This case study follows a nanobody built against the anti-anti-sigma factor from Nocardioidaceae, with residues numbered sequentially along each chain.

Target sequence: MRTPAHVLLHDEAVVTLTEADVAEGTAELRWQLRDLVLSGVRRIVVDVAAIDRLPSTTLAALLSAHRACRARGGGVRIRNPNRATLDLLRHTGLHRVFAVEPAPAATDR

Starting nanobody, the first template: QVQLVETGGGLVQPGGSLRLSCTASGFDFEDHIMTWYRQAPGKQRELVAVIMGDVDYRNYTDSVRGRFTISRDNTKNMVYLQMNSLKPEDTAVYYCNVLYDDSWGQGTQVTVSS

Structure prediction before any mutation:
């Protein structure tokens, strides 16, 4: 069973997703994210550079983690989204929920 | 493979209410983001509302916010749109859809007219 790699630095963790991680469903990801929040992490950066098309179940897991982090004053940020991921966030309105790094260009919808 | 059947449309006076239903099949319903769109005569389809499957998240276009409520029942593979305080501008054919899918049902006509 595969668990996404992560780096912990004080109250922030960086979780790097691979296509294999998202192909196996979200159970391990949800468990890992919950464990990070319970361990005191307030900010989670999810690096999606390797993801061609982010599954909606993964997006739901990220939103659940975001809400848990928000309860502690933090949140989830999405690192290195491709154009398809940015379009998904905008279409769902979640571009107003998740911070994105690097910041999208001013003409990006 | 994806099949969507919209029902519940009709003729209603301004200020009235309707509840639309959508039966979905041919995919893992609980795993997908569901949407409602509408298309008025001579206009492009426009997004009305979105709802996520396994987390409580809903969003609406500004013109319907506060008047329309999207909901879903994952045990019945159904999506609903409760439309309150209807205006003539809401007259359209309403479609449910799966985000990222090009398959469309026939829609259900909503006509708001005095």
């Amino acid at each position: 069973m595969r668990t996404p790699a992560h780096v912990l630095l004080h109250d922030e963790a960086v979780v790097t997703l691979t296509e294999a991680d998202v192909a196996e469903g979200t159970a391990e990801l949800r468990w890992q994210l919950r464990d990070l929040v319970l361990s005191g992490v307030r900010r989670i950066v999810v690096d999606v550079a390797a993801i061609d098309r982010l599954p909606s179940t993964t997006l739901a897991a990220l939103l659940s983690a975001h809400r848990a982090c928000r309860a502690r004053g933090g949140g989830v940020r999405i690192r290195n989204p491709n154009r398809a991921t940015l379009d998904l966030l905008r279409h769902t309105g979640l571009h107003r929920v998740f911070a994105v790094e690097p910041a999208p260009a001013a003409t990006d919808r | 493979q994806v099949q969507l059947v919209e029902t519940g449309g009709g003729l209603v006076q301004p200020g009235g209410s309707l509840r639309l239903s959508c039966t979905a099949s041919g995919f893992d319903f609980e795993d997908h983001i569901m949407t409602w769109y509408r298309q008025a005569p001579g206009k492009q389809r426009e997004l009305v509302a979105v709802i996520m499957g396994d987390v409580d998240y809903r969003n609406y276009t500004d013109s319907v916010r506060g008047r329309f409520t999207i909901s879903r029942d994952n045990t019945k593979n159904m999506v609903y749109l409760q439309m309150n305080s209807l205006k003539p501008e809401d007259t359209a054919v309403y479609y449910c859809n799966v985000l990222y899918d090009d398959s469309w049902g026939q829609g259900t006509q909503v006509t708001v007219s005095s």

Every structure and every change in binding described here was computed by a model that scored predicted interfaces; none was measured.

## Met52→Glu

Met52, in CDR2 of the nanobody, packed against Leu59, Ala60 and Leu63 of the target, a largely greasy helical surface. The substitution put a carboxylate in place of the thioether side chain. When Met52→Glu was introduced into the template, predicted binding declined sharply, and the template was kept. The model no longer placed the mutant with confidence, so there were no new contacts to compare. A likely reason is that a negative charge was poorly suited to so apolar a surface.

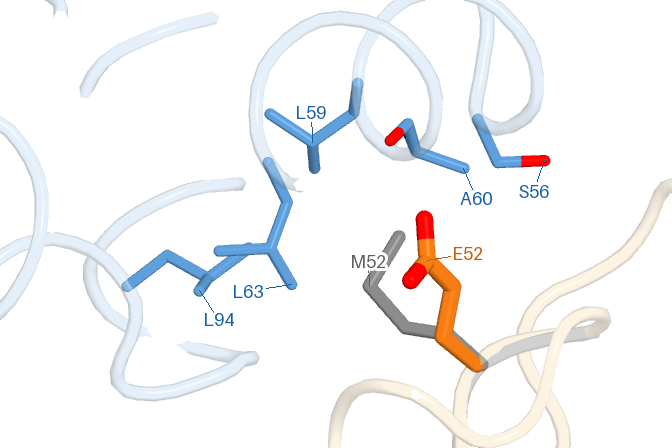
Met52→Glu laid onto the earlier design's pose, with the old side chain in gray, the new one in orange and target residues, including Leu59, Ala60 and Leu63, in blue. Throughout, dashed lines are the polar contacts of just the one model drawn; the discussion ignores those that don't recur across predictions.

## Asp31→Tyr + Val55→Arg

Asp31, in CDR1, lay against Thr57 of the target. Val55, in CDR2, packed on Ala60, Leu63 and Ser64. The double mutant exchanged a small acid for a bulky aromatic and a compact apolar side chain for a long cationic one. Versus the template, it was predicted to bind far worse, and neither substitution was carried forward. No reliable pose emerged. The charge and length of Arg55 may have been ill matched to the pocket that held valine, but the two changes were never separated.

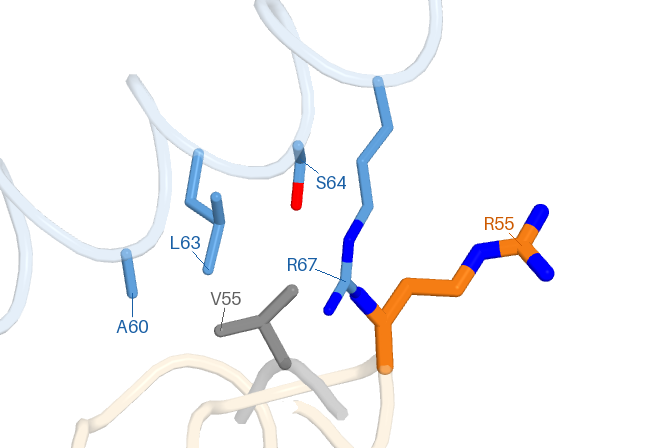
Val55→Arg beside Ala60, Leu63, Ser64 and Arg67 of the target.

## Asp56→Ser

Asp56, in CDR2, made a hydrogen bond to Arg67 of the target through its own backbone. The substitution left that backbone in place but removed the side chain's negative charge. With Asp56→Ser applied, binding was presumably much reduced, and the template stood. The mutant's pose was too uncertain to interpret. Since a backbone bond does not strictly need an aspartate, the loss may have reflected the missing acid near a cationic arginine.

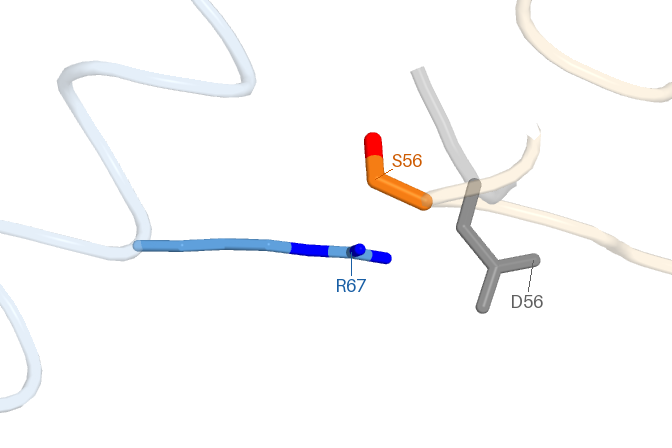
Asp56→Ser beside Arg67 of the target.

## Leu99→Val + Tyr100→Thr

These neighbors sat in CDR3. Leu99 packed on Leu88 and His91 of the target, and Tyr100 on Arg53 and Leu88. Both substitutions shortened the side chain. Introducing the pair gave no real shift in predicted binding, and the template was retained. Val99 still packed on Leu88 but lost His91, while Thr100 only grazed Arg53. The thinner contacts alone would have suggested a loss, so they did not explain the tie.

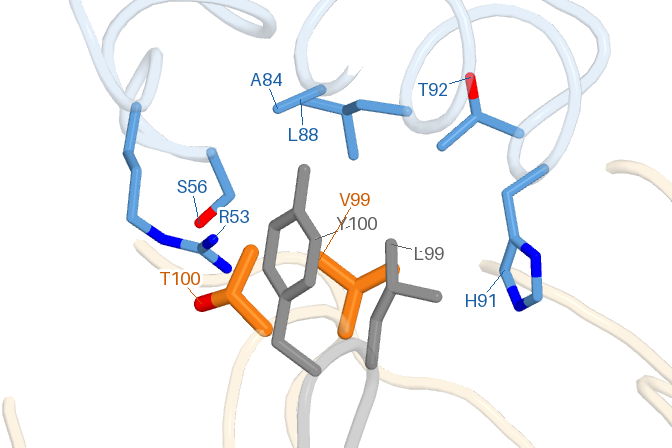
Leu99→Val and Tyr100→Thr, with Arg53, Leu88 and His91 among the target residues drawn.

## His32→Asn + Tyr57→Gln

His32, in CDR1, made only slight contact with Ser56 of the target. Tyr57, in CDR2, did much more: it packed on Leu63, Thr92 and Leu94, and its side chain hydrogen-bonded to the backbone of Thr92. The double substitution was predicted to make binding far stronger, and the mutant became the new template. Asn32 touched Ser56 as lightly as before. Gln57 kept the bond to Thr92 and the packing on both leucines, but no longer packed on Thr92. Met52 now packed there instead, and the side chain of Asn59 gained hydrogen bonds to the backbones of Arg90 and His91. The smaller Gln57 may have let these neighbors settle closer, though this trial could not assign the gain to either substitution.

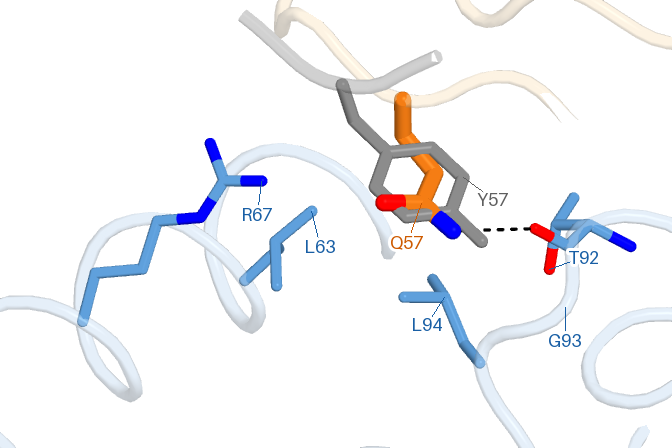
Tyr57→Gln, with Leu63, Thr92 and Leu94 among the target residues drawn.

## Gln57→Tyr

This substitution restored the original tyrosine while leaving Asn32 in place, and so tested position 57 alone. Gln57 packed on Leu63 and Leu94 and hydrogen-bonded to the backbone of Thr92. In terms of binding the target, the reversal presumably made the nanobody far inferior to the template, which kept its glutamine. Tyr57 regained its packing on Thr92, and Tyr100 packed on Arg53. However, Met52 lost Thr92, and Asn59 exchanged its bonds to the backbones of Arg90 and His91 for one to Thr92. In this setting, the bulk of tyrosine probably cost more at neighboring positions than it returned at its own.

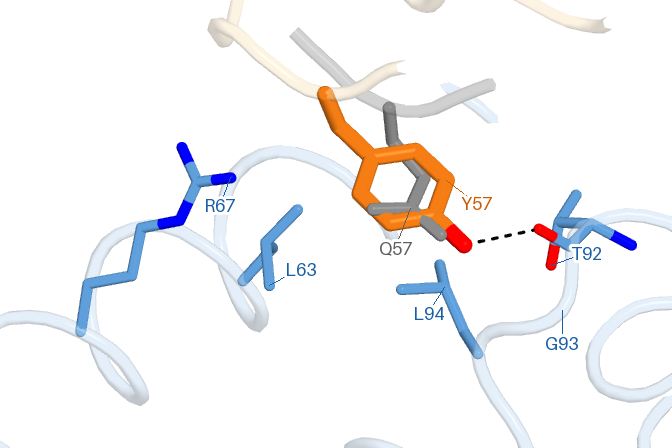
Gln57→Tyr, with Leu63, Thr92 and Leu94 among the target residues drawn.

## Asn32→His + Met52→Tyr

Asn32 brushed Ser56 of the target, while Met52 now packed on Leu59, Ala60, Thr92 and Leu94. The pair restored the original histidine in CDR1 and placed an aromatic ring in the middle of CDR2. When both were introduced into the template, predicted binding fell steeply, and neither was adopted. The model settled on no dependable arrangement. A rigid ring may have fitted less well than flexible methionine, although His32 could also have contributed.

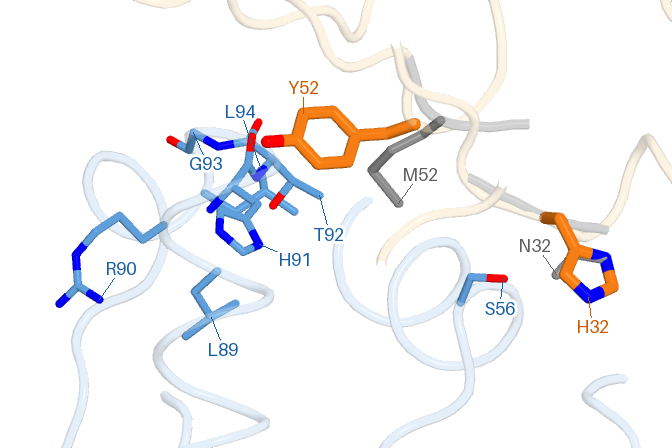
Asn32→His and Met52→Tyr laid onto the earlier design's pose, with Ser56, Thr92 and Leu94 among the target residues drawn.

## Val50→Ala + Tyr100→Phe

Val50, in CDR2, packed on Thr92 of the target. Tyr100, in CDR3, packed on His91 and hydrogen-bonded both to His91 and to the backbone of Leu88. One substitution trimmed an apolar side chain; the other removed only a hydroxyl. Versus the template, the double mutant was predicted to bind far worse, and it was set aside. Its contacts could not be read with confidence. Phenylalanine cannot make tyrosine's side-chain hydrogen bonds, which may have mattered, but the smaller Ala50 was a possible cause too.

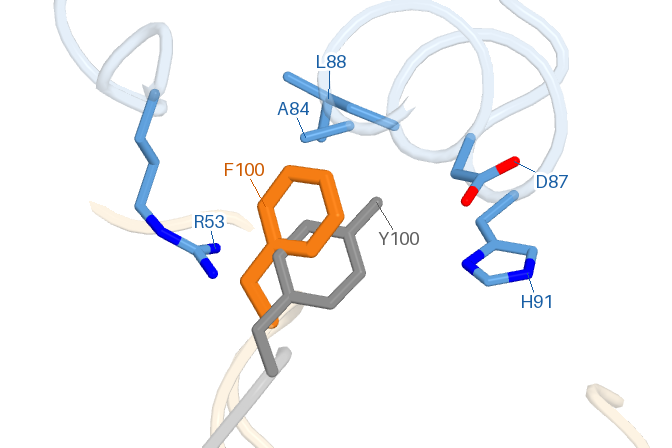
Tyr100→Phe, with Leu88 and His91 among the target residues drawn.

## Asp56→Arg

Asp56 still held Arg67 of the target through a backbone hydrogen bond. This substitution reversed the side chain's charge. With it applied, binding was presumably greatly reduced, and Asp56 remained in the template. Here a pose could be read: Arg56 sat close to Arg67, like charge facing like, and the backbone bond was gone. Asp54 formed a salt bridge with Arg67, but Val55 lost its packing on Ala60 and Leu63. Repulsion between the two arginines was a probable cause, consistent with the loss seen when serine removed the acid.

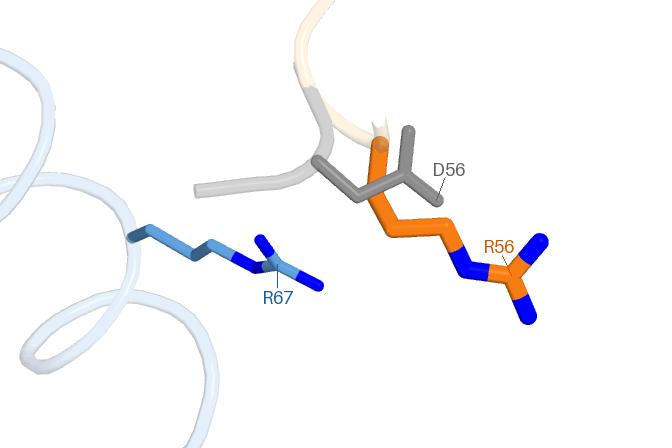
Asp56→Arg beside Arg67 of the target, with the old binder laid onto the new pose.

## Met52→Ser + Asp56→Thr

Met52 packed on Leu59, Ala60, Thr92 and Leu94 of the target, and the backbone of Asp56 hydrogen-bonded to Arg67. Both substitutions introduced small, neutral, hydroxyl-bearing side chains. Introducing them together gave a large predicted decline in binding, so the template was unchanged. No trustworthy pose was returned. Serine offered far less apolar surface than methionine, and threonine lacked aspartate's charge; either loss, or both, could have been responsible.

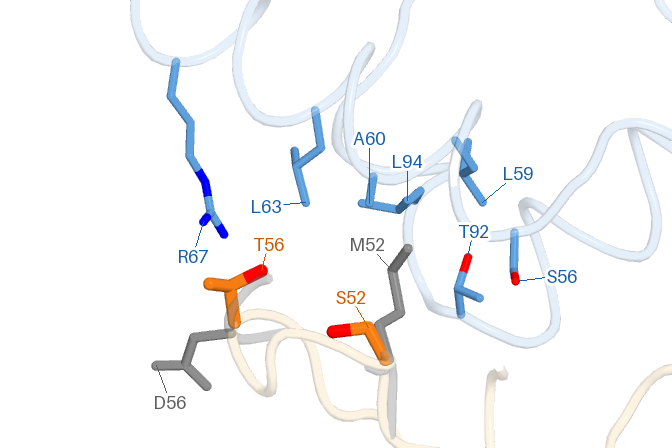
Met52→Ser and Asp56→Thr laid onto the earlier design's pose, with Leu59, Ala60, Arg67 and Thr92 among the target residues drawn.

## Met52→Tyr + Asn59→Tyr

Met52 had the same apolar contacts as before. Asn59, also in CDR2, was a polar hub: its side chain hydrogen-bonded to the backbones of Arg90 and His91 and to Arg96, and it packed on Thr92 and Gly93. Two tyrosines in these places were predicted to make binding far weaker, and the template went forward as it was. The interface could not be modelled confidently. The added bulk may have been hard to accommodate, but the pairing hid which position suffered more.

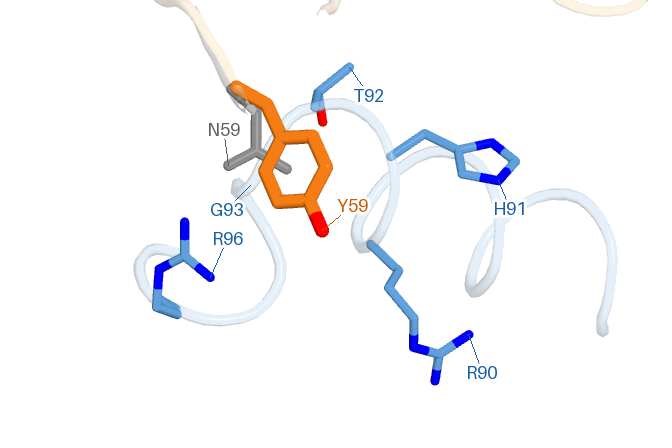
Asn59→Tyr laid onto the earlier design's pose, with Arg90, His91, Thr92, Gly93 and Arg96 of the target drawn.

## Leu99→Tyr

In the current template, Leu99 of CDR3 packed only on His91 of the target. The substitution supplied an aromatic ring and a hydroxyl. In terms of binding the target, it presumably made the nanobody superior to the template, by a plain margin, and Tyr99 was carried forward. Tyr99 packed on Leu88 and His91 and hydrogen-bonded to His91 and to the backbone of Leu88. Tyr100 gave up its contacts with His91, packed on Arg53 and bonded to the backbone of Leu54. The gain probably came from tyrosine's ability to combine packing with hydrogen bonding.

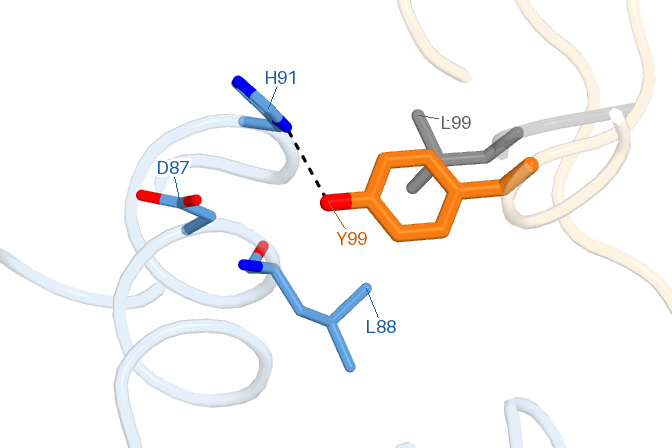
Leu99→Tyr beside Asp87, Leu88 and His91 of the target.

## Asn59→Phe + Tyr99→Leu

Asn59 hydrogen-bonded to the backbones of Arg90 and His91 and packed on Thr92 and Gly93. Tyr99 held Leu88 and His91 through packing and hydrogen bonds. The double mutant replaced both polar-capable side chains with purely apolar ones. When it was compared with the template, predicted binding had dropped markedly, and both original residues stayed. No firm pose was available. Lost hydrogen-bonding capacity was a plausible cause, but the contributions of the two positions could not be divided.

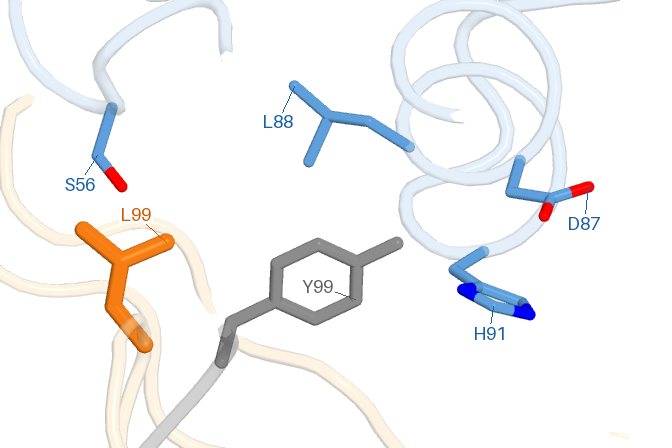
Tyr99→Leu laid onto the earlier design's pose, with Leu88 and His91 among the target residues drawn.

## Tyr99→Ile

This single substitution removed the ring and hydroxyl of Tyr99, which packed on Leu88 and His91 of the target and hydrogen-bonded to His91 and the backbone of Leu88. Versus the template, the mutant was predicted to bind worse, a plain rather than a large loss, and Tyr99 was kept. Ile99 packed on Leu88 alone. An aliphatic side chain could not replace the hydrogen bonds, which probably explained much of the decline.

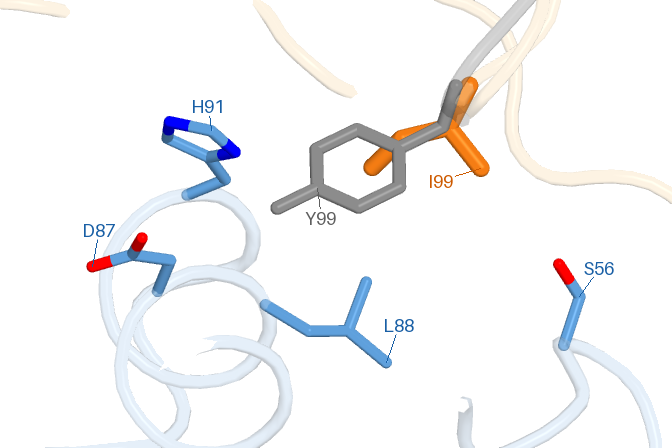
Tyr99→Ile, with Leu88 and His91 among the target residues drawn.

## Asn32→Gln + Tyr99→Thr

Asn32 contributed only a faint touch on Ser56 of the target, whereas Tyr99 had its full set of contacts with Leu88 and His91. The mutant lengthened the first side chain and shortened the second. With both applied, binding was presumably much reduced, and the template held. The model gave no clear pose. Threonine kept a hydroxyl but not the aromatic ring, so lost packing may have contributed; an effect of Gln32 could not be excluded.

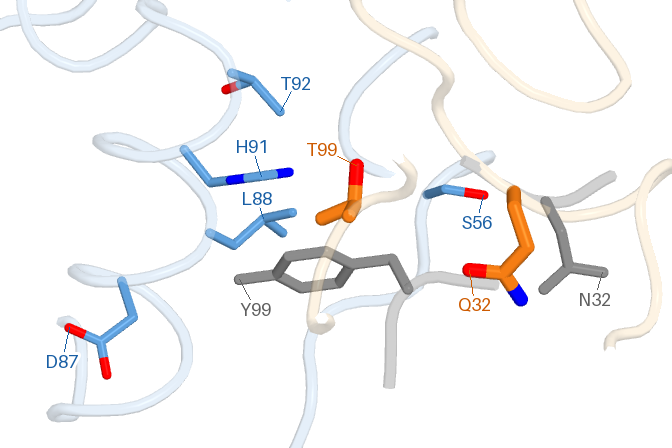
Asn32→Gln and Tyr99→Thr, with Ser56, Leu88 and His91 among the target residues drawn.

## Met52→Pro + Asn59→Gln

Met52 packed on Leu59, Ala60 and Thr92 of the target. Asn59 hydrogen-bonded to the backbones of Arg90 and His91 and packed on Thr92 and Gly93. Introducing proline and glutamine there gave a large predicted decline in binding, and neither was retained. No contacts could be assigned with confidence. Proline lacked methionine's long, flexible side chain, while glutamine kept the amide but added length. Either change may have disturbed the fit.

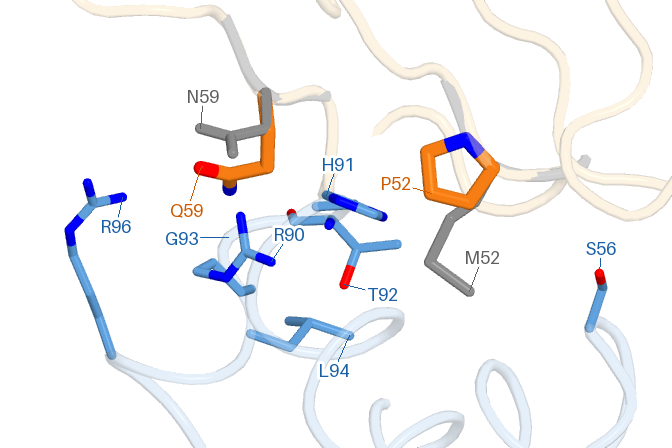
Met52→Pro and Asn59→Gln laid onto the earlier design's pose, with Arg90, His91, Thr92 and Gly93 among the target residues drawn.

## Tyr99→Asn + Tyr100→Ile

Tyr99 engaged Leu88 and His91 of the target, while Tyr100 packed on Arg53 and hydrogen-bonded to the backbone of Leu54. The substitutions removed both aromatic rings from CDR3. Together they were predicted to make binding far weaker, and the template kept its tyrosines. The resulting pose was not reliable. The loss of aromatic surface was a reasonable explanation, though not one that could be pinned to a single position.

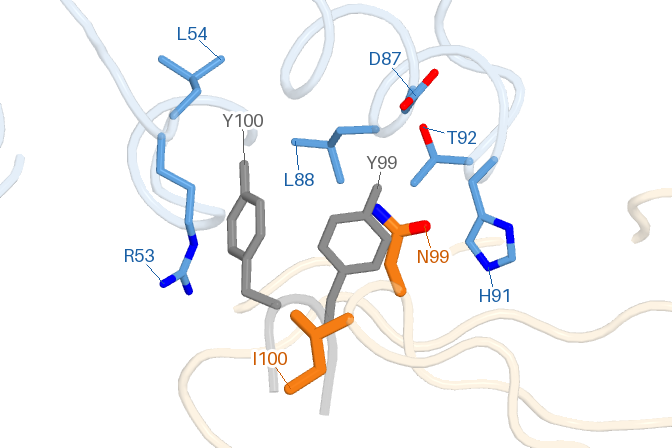
Tyr99→Asn and Tyr100→Ile, with Arg53, Leu54, Leu88 and His91 among the target residues drawn.

## Gly53→Pro + Gln57→Tyr

Gly53, in CDR2, had no steady contact with the target. Gln57 packed on Leu63 and Leu94 and hydrogen-bonded to the backbone of Thr92. In terms of binding the target, the double mutant was presumably superior to the template, by a plain margin, and it replaced the template. Pro53 packed on Ser56, and Tyr57 added Thr92 to its packing while keeping its hydrogen bond. Thr35 packed on and hydrogen-bonded to His91, and Tyr37 packed there as well. Asn59 lost its bonds to the backbones of Arg90 and His91 and its packing on Thr92. The new packing may have outweighed those losses. Tyr57 had fared badly when Gly53 and Leu99 were present, so its value seemed to depend on its surroundings.

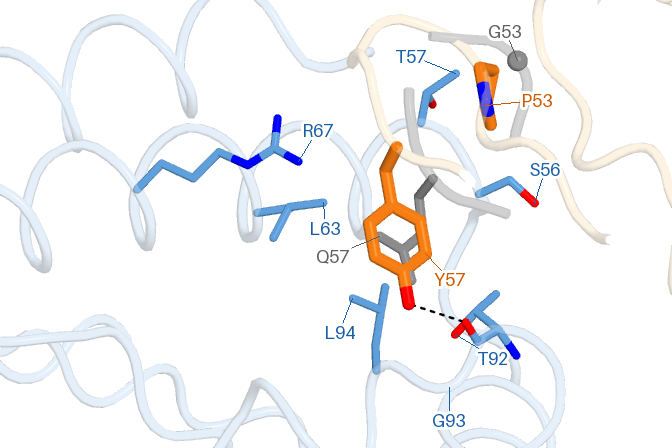
Gly53→Pro and Gln57→Tyr, with Ser56, Leu63, Thr92 and Leu94 among the target residues drawn.

## The best design and what the target favored

The last mutant was the overall best, predicted to bind far better than the starting nanobody. It differed from the start by His32→Asn, Gly53→Pro and Leu99→Tyr.

Final sequence: QVQLVETGGGLVQPGGSLRLSCTASGFDFEDNIMTWYRQAPGKQRELVAVIMPDVDYRNYTDSVRGRFTISRDNTKNMVYLQMNSLKPEDTAVYYCNVYYDDSWGQGTQVTVSS

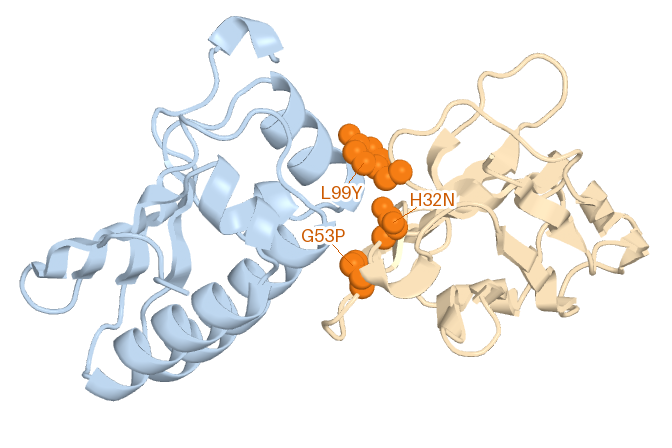
The whole final complex, with the target in pale blue, the binder in pale orange and the side chains that differ from the start as orange spheres.

The predictions favored a binder whose CDR2 carried most of the interface. Position 52 called for a flexible, apolar side chain against Leu59 and Ala60: glutamate alone was strongly disfavored, and tyrosine, serine and proline failed in combinations. Position 56 favored aspartate near Arg67, since serine and arginine each brought large losses alone, as did threonine in a pair. Asparagine was the safest choice at 59, although its replacements were tested only in pairs. Compact, apolar Val50 and Val55 also remained in the best design, with their alternatives likewise untested alone.

Position 57 accepted either glutamine or tyrosine, depending on its neighbors, and was best judged together with them. Proline at 53 was promising but never isolated.

In CDR3, the predictions favored tyrosine at 99, where it could both pack and hydrogen-bond around Leu88 and His91; isoleucine was worse. Tyr100 was a sensible companion beside Arg53, but the evidence was mixed, because threonine there had been tolerated alongside Val99 in the starting design. Above all, the predictions warned against placing charge on the apolar helical surface or positive charge beside Arg67.